The target was a DUF1484 family protein from Oxalobacteraceae.

Target sequence: MLQANDIQHRFHLLEQAIGQASQACSAERSVPGELRDSIRRLDLHSDTAKEVLLSQDQPRIHKLMHDMERLSERARQVCINVPHLSAHMRGAVSYMHGQLMELKRDLRINN

Starting minibinder sequence: SDKETVERKKKELDEAAKAGVTSDELERLNIELSRAVMAASGNNPNAFVELGDLWDHYVPLEKEVLAREAAQ

Predicted starting complex, target first:
């Protein structure tokens, strides 16, 4: 179980990963709308996530993480189904997804 | 070394896929491999190209493991 400081650090890493995925999306010419939308919505969730995590409101935290996981999985599926996306874009999405899954694990959110 | 860690984890992932681990375990190993690649790069975003290439290797393994699980 991570301490509160460790969870905030882990979230900061996720926030950076989302930002890098957003930058990759902007740099790539032919990004499917579903991928672009998923990353945009993840970025929006990340804007309020610090408050939610600090609230220690477990139902709110679980809903946030579930919603973000769904969006991240959607982005991952686009990368699987559109194989001509750049290696950089695929790598950024893969890394973002991994950071989210590790945060979910560290928060002990099990299905 | 960091390079040796990355190579060891690549081998570990391939061996786990052959050994029939769960899809959850395979994903955990892939996440750990991705972290090792980023660590070896000093968290340089240019390493995302390498992660993208690793992704191309990982996806077929995941599909095979998921198909195996569904058949059970």
């Amino acid at each position: 179980m991570l301490q509160a400081n460790d969870i905030q650090h882990r979230f900061h890493l996720l926030e950076q990963a989302i930002g890098q995925a957003s930058q990759a999306c902007s740099a790539e010419r032919s990004v499917p709308g579903e991928l672009r939308d998923s990353i945009r919505r993840l970025d929006l969730h990340s804007d309020t996530a610090k408050e939610v995590l600090l609230s220690q409101d477990q139902p709110r935290i679980h809903k946030l993480m579930h919603d973000m996981e769904r969006l991240s999985e959607r982005a991952r599926q686009v990368c699987i189904n559109v194989p001509h996306l750049s290696a950089h874009m695929r790598g950024a999405v893969s890394y973002m997804h991994g950071q989210l899954m590790e945060l979910k694990r560290d928060l002990r959110i099990n299905n | 070394s960091d390079k040796e860690t990355v190579e060891r984890k690549k081998k570990e992932l391939d061996e786990a896929a052959k050994a029939g681990v769960t899809s959850d375990e395979l994903e955990r190993l892939n996440i750990e491999l991705s972290r090792a690649v980023m660590a070896a790069s000093g968290n340089n975003p240019n390493a995302f190209v390498e992660l993208g290439d690793l992704w191309d290797h990982y996806v077929p393994l995941e599909k095979e493991v998921l198909a195996r699980e569904a058949a059970q």

Every structure and binding outcome described here was predicted, with no experimental measurement behind it.

The first step made the substitution G52N in helix 3 of the binder, where glycine only grazed the target's A87, R90 and G91. Owing to G52N, the complex was predicted to weaken sharply. The asparagine pressed against A87 and R90 and hydrogen-bonded to R90. Elsewhere, binder V49 shifted from target H88 to A87, while binder L51 and V59 lost their contacts with target G91 and I80, respectively. The added side chain probably wedged the helix out of its close fit, a cost that the new hydrogen bond could not repay. The starting design remained the parent, meaning the best design so far and the one on which the next substitution was made.

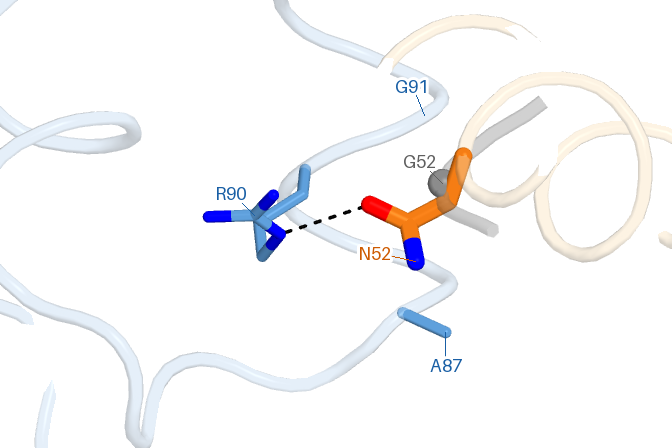
G52N is shown beside target A87, R90 and G91, with the old side chain in gray, the new one in orange and the target's residues in blue. Each close-up shows one of several predicted models, with close polar atoms joined by dashes; the text goes by what most predictions agree on, which may be fewer bonds.

Step 2 made S34M in binder helix 2, where serine had no consistent contact with the target. Predicted binding after S34M was better than that of the parent, and the substitution was carried forward. Methionine lay against target S94 and Y95, so its longer, flexible side chain probably spanned a gap that serine was too short to cross.

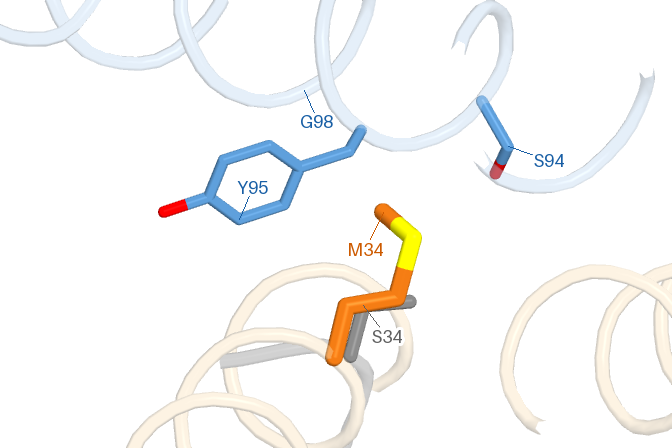
S34M is shown with target S94, Y95 and G98.

Step 3 made G52Q, replacing the binder glycine that lightly brushed target A87, R90 and G91. Due to G52Q, the modelled interaction was severely undermined, and glycine stayed. The variant could not be placed on the target with confidence, so its contacts were unknown. Taken with G52N, the result suggested that helix 3 ran too close to the target here to accommodate an amide side chain of either length.

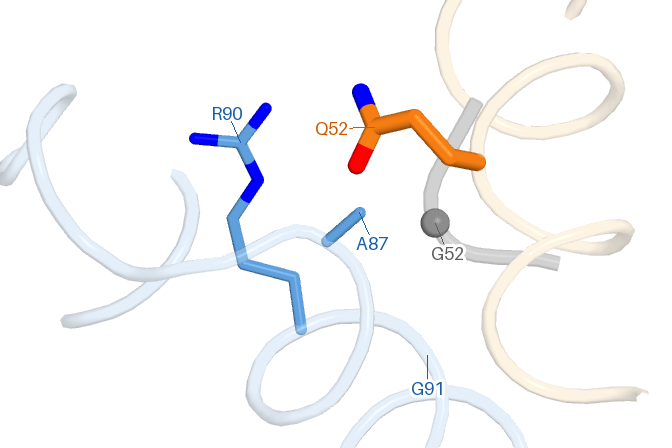
G52Q is shown with target A87, R90 and G91.

Step 4 made R35N in binder helix 2. The arginine formed a salt bridge with target E102 and also lay near the positive charge of target R10. The R35N variant probably bound the target better, according to the prediction, and became the parent. Asparagine hydrogen-bonded to target Q99 and E102. A neutral amide likely relieved the repulsion from R10 while preserving a polar link to E102, which illustrated why a salt bridge has to be judged together with the charges around it.

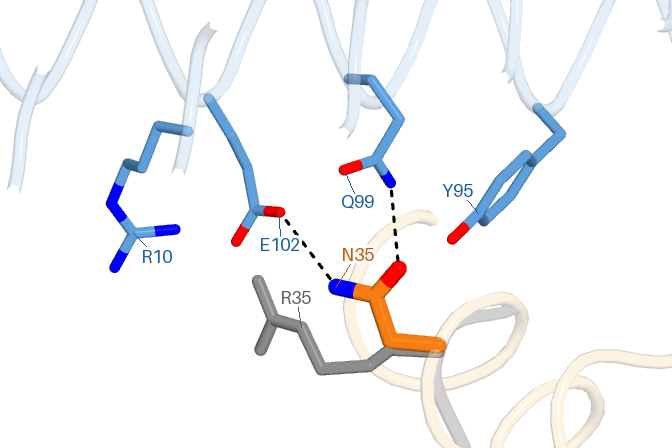
R35N is shown with target R10, Y95, Q99 and E102.

Step 5 made W55F in binder helix 3, where the parent's tryptophan rested on target C79, I80, R90 and S94. All told, the W55F variant was predicted to bind more strongly, so F55 joined M34 and N35 in the parent. Phenylalanine kept those neighbors and also reached target R76. The smaller ring may have settled more comfortably among C79, I80 and the nonpolar stems of the arginines.

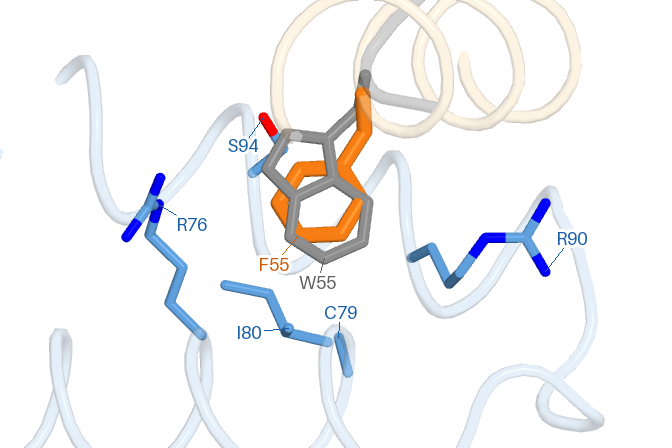
W55F is shown with target R76, C79, I80, R90 and S94.

Step 6 made L51F in binder helix 3, where leucine sat against target G91 and Y95. Applied to this parent, L51F yielded a looser binder in the prediction, and leucine was retained. Phenylalanine touched the same residues, so the contacts alone did not explain the loss. A larger, rigid ring may simply have matched the available space less well.

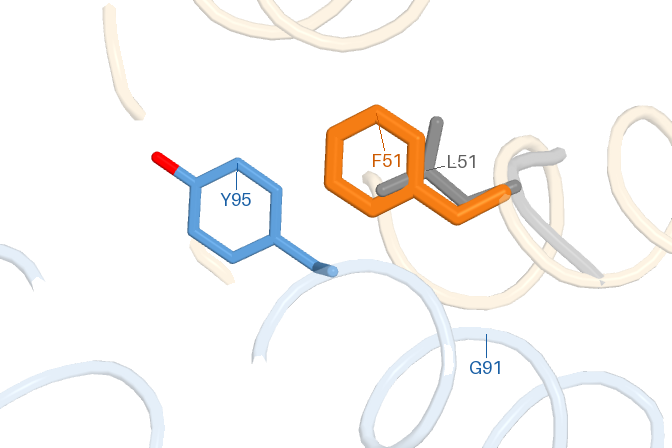
L51F is shown with target G91 and Y95.

Step 7 made E27M in binder helix 2, replacing a glutamate that hydrogen-bonded to target H97. With E27M, the complex was predicted to hold together much as before, and the parent kept E27. Methionine lay along target H97 and M101. The new packing plausibly made up for the lost hydrogen bond without adding anything further.

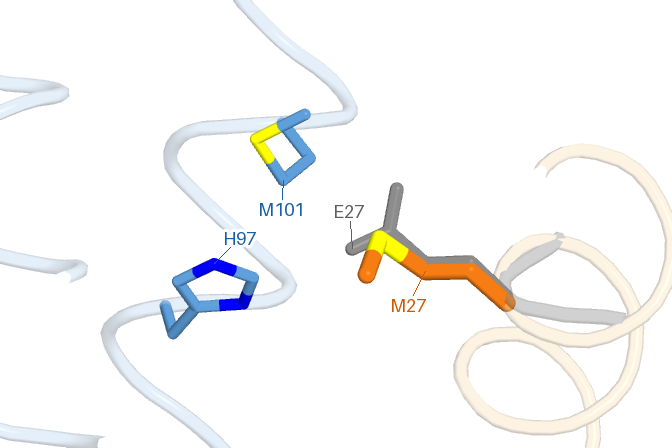
E27M is shown with target H97 and M101.

Step 8 made M34Q, replacing the binder methionine that rested on target S94 and Y95. Computed binding after M34Q was on par with that of the parent, which stayed unchanged. Glutamine maintained the contact with Y95 and hydrogen-bonded to both the backbone and the side chain of S94. Being similar to methionine in length, it apparently bridged the same gap by partly polar means.

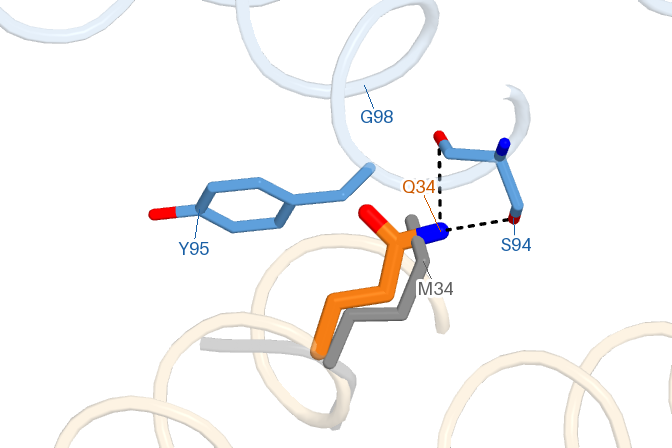
M34Q is shown with target S94, Y95 and G98.

Step 9 made Y58E in binder helix 3, where tyrosine made only glancing contact with target R76. Due to Y58E, the predicted interaction was badly undermined, and the substitution was dropped. No reliable bound arrangement emerged, although a glutamate near an arginine might have looked attractive. The tyrosine's faint contact did not account for so large a loss. Its ring may have supported the binder's own fold or the neighboring interface side chains.

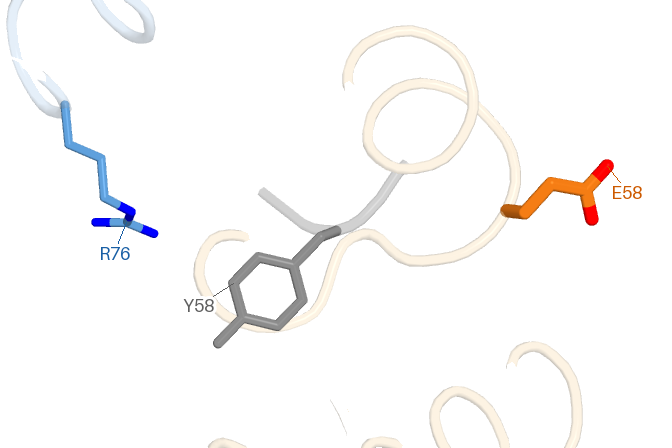
Y58E is shown near target R76, with the variant laid onto the parent's pose.

Step 10 made M34F, putting an aromatic ring where the binder's methionine met target S94 and Y95. The M34F variant probably bound about equally well, going by the prediction, and was not carried forward. Phenylalanine leaned on the same target residues, suggesting that this part of helix 2 had room for extra bulk but gained nothing from it.

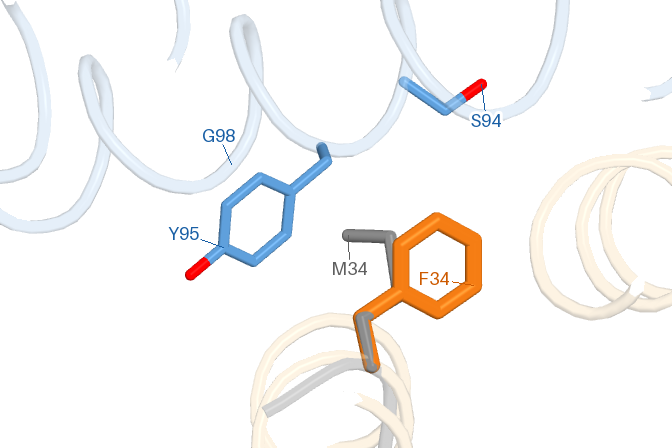
M34F is shown with target S94, Y95 and G98.

Step 11 made N44S in the binder loop between helices 2 and 3, where asparagine had no lasting contact with the target. All told, the N44S variant was expected to bind no differently, and N44 stayed. Serine did not engage the target either, which likely explained the neutral result. Binder F48 lost its contact with target G91, at no evident cost.

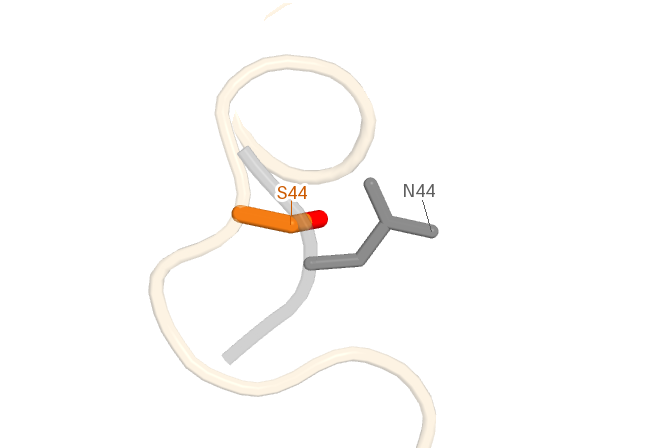
N44S is shown alone, with no target residue close enough to be drawn.

Step 12 made M34N, exchanging the binder methionine that lay against target S94 and Y95 for a shorter, polar residue. Applied to the parent, M34N yielded a binder of equivalent predicted strength, so methionine remained. Asparagine hydrogen-bonded to S94 and no longer packed against Y95. Engaging S94 therefore seemed to be enough at this position.

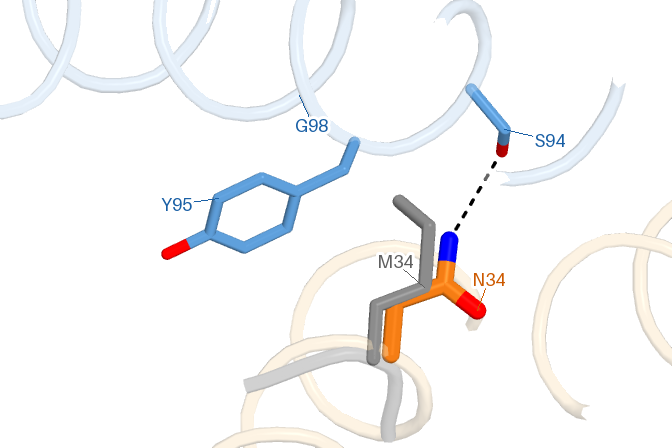
M34N is shown with target S94, Y95 and G98.

Step 13 made D53K, reversing the charge of a residue in binder helix 3 that just skimmed target A87. With D53K, the modelled complex stayed about as stable as before, and the parent kept D53. Lysine formed no persistent contact with the target. The position probably faced mostly toward solvent, where either charge could be accommodated.

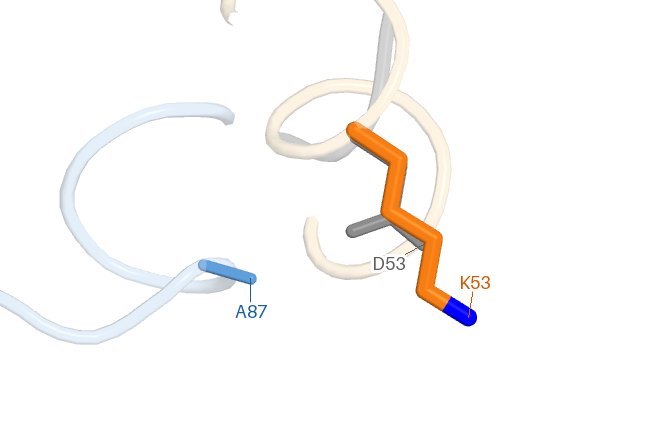
D53K is shown with target A87.

Step 14 made M34L, placing a branched side chain where the binder's methionine touched target S94 and Y95. Predicted binding after M34L was level with that of the parent, and the substitution was not adopted. Leucine packed against S94 alone. This again suggested that position 34 did not need to touch Y95, and that a nonpolar contact with S94 could serve as well as a hydrogen bond.

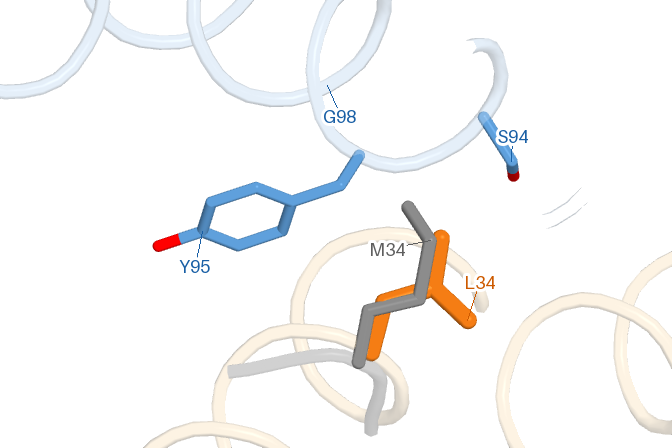
M34L is shown with target S94, Y95 and G98.

Step 15 made V49K in binder helix 3, where valine rested against target H88. The computed interaction was undisturbed by V49K, and valine stayed in the parent. Lysine only brushed target A87 and H88. The valine's packing was thus probably a minor contribution at the rim of the interface, where a charged tip could remain in water.

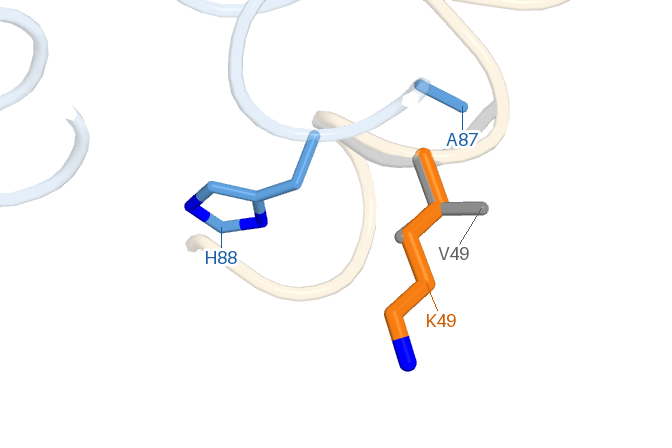
V49K is shown with target A87 and H88.

Step 16 made M34E, introducing a negative charge where the binder's methionine contacted target S94 and Y95. In the prediction, the M34E variant probably bound about as well as the parent, which was retained. Glutamate both packed against S94 and hydrogen-bonded to it. Like every other replacement for the original serine, it reached S94, so reach appeared to matter more here than polarity or charge.

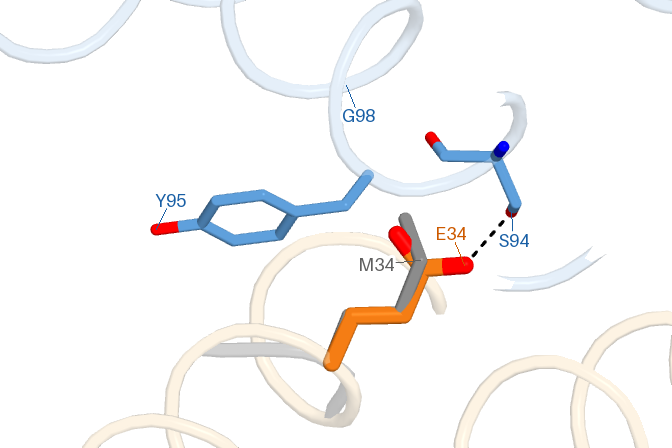
M34E is shown with target S94, Y95 and G98.

Step 17 made P45Q in the binder loop, where the parent's proline scarcely contacted target H88. All told, the P45Q variant showed no real difference in predicted binding, and proline was kept. Glutamine hydrogen-bonded to target Q20 and Q23, while binder F48 lost its contact with target G91. Exposed hydrogen bonds compete with water, which may be why the new ones brought no net gain.

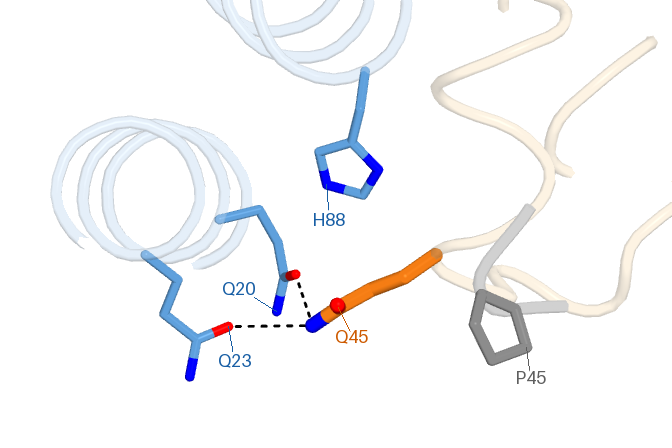
P45Q is shown with target Q20, Q23 and H88.

The best design overall carried S34M, R35N and W55F. Its interface was modelled with confidence, and it was predicted to bind far better than the starting design.

Final sequence: SDKETVERKKKELDEAAKAGVTSDELERLNIELMNAVMAASGNNPNAFVELGDLFDHYVPLEKEVLAREAAQ

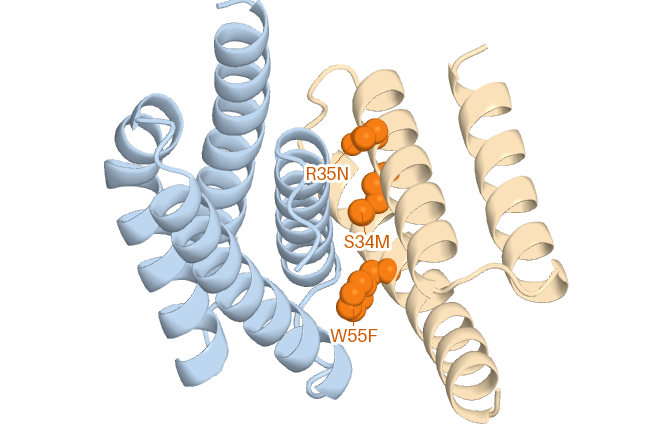
The whole final complex is shown with the target in pale blue, the binder in pale orange and the side chains that differ from the start as orange spheres.

Against this target, the predictions favored a binder that laid helices 2 and 3 closely along a helical surface. On helix 2, position 34 needed a side chain long enough to reach target S94, and methionine, glutamine, phenylalanine, asparagine, leucine and glutamate served about equally. Position 35 did better with a neutral asparagine, bonded to target Q99 and E102, than with an arginine near target R10. Position 27 could meet target H97 through either a glutamate's hydrogen bond or a methionine's packing. On helix 3, the predictions preferred leucine to phenylalanine at 51, against target G91 and Y95, and phenylalanine to tryptophan at 55, on the patch around target C79 and I80. They also favored keeping glycine at 52 and tyrosine at 58.

Other binder residues carried the rest of the modelled interface, although their preferences were never tested. Nonpolar packing came from I31 on target G98 and E102, M38 on target Y95, V59 on target I80, and F48 among target Q20, H88, G91, A92 and Y95. The acidic binder residues D56 and E62 formed salt bridges with target R90 and R76, respectively.

Binder positions 44, 45, 49 and 53 each tolerated the one substitution tried there. The changes to avoid, as judged by predicted binding, were extra bulk at 51 or 55, a side chain as short as serine at 34, an arginine at 35 and, above all, an amide side chain at 52 or a glutamate in place of the ring at 58.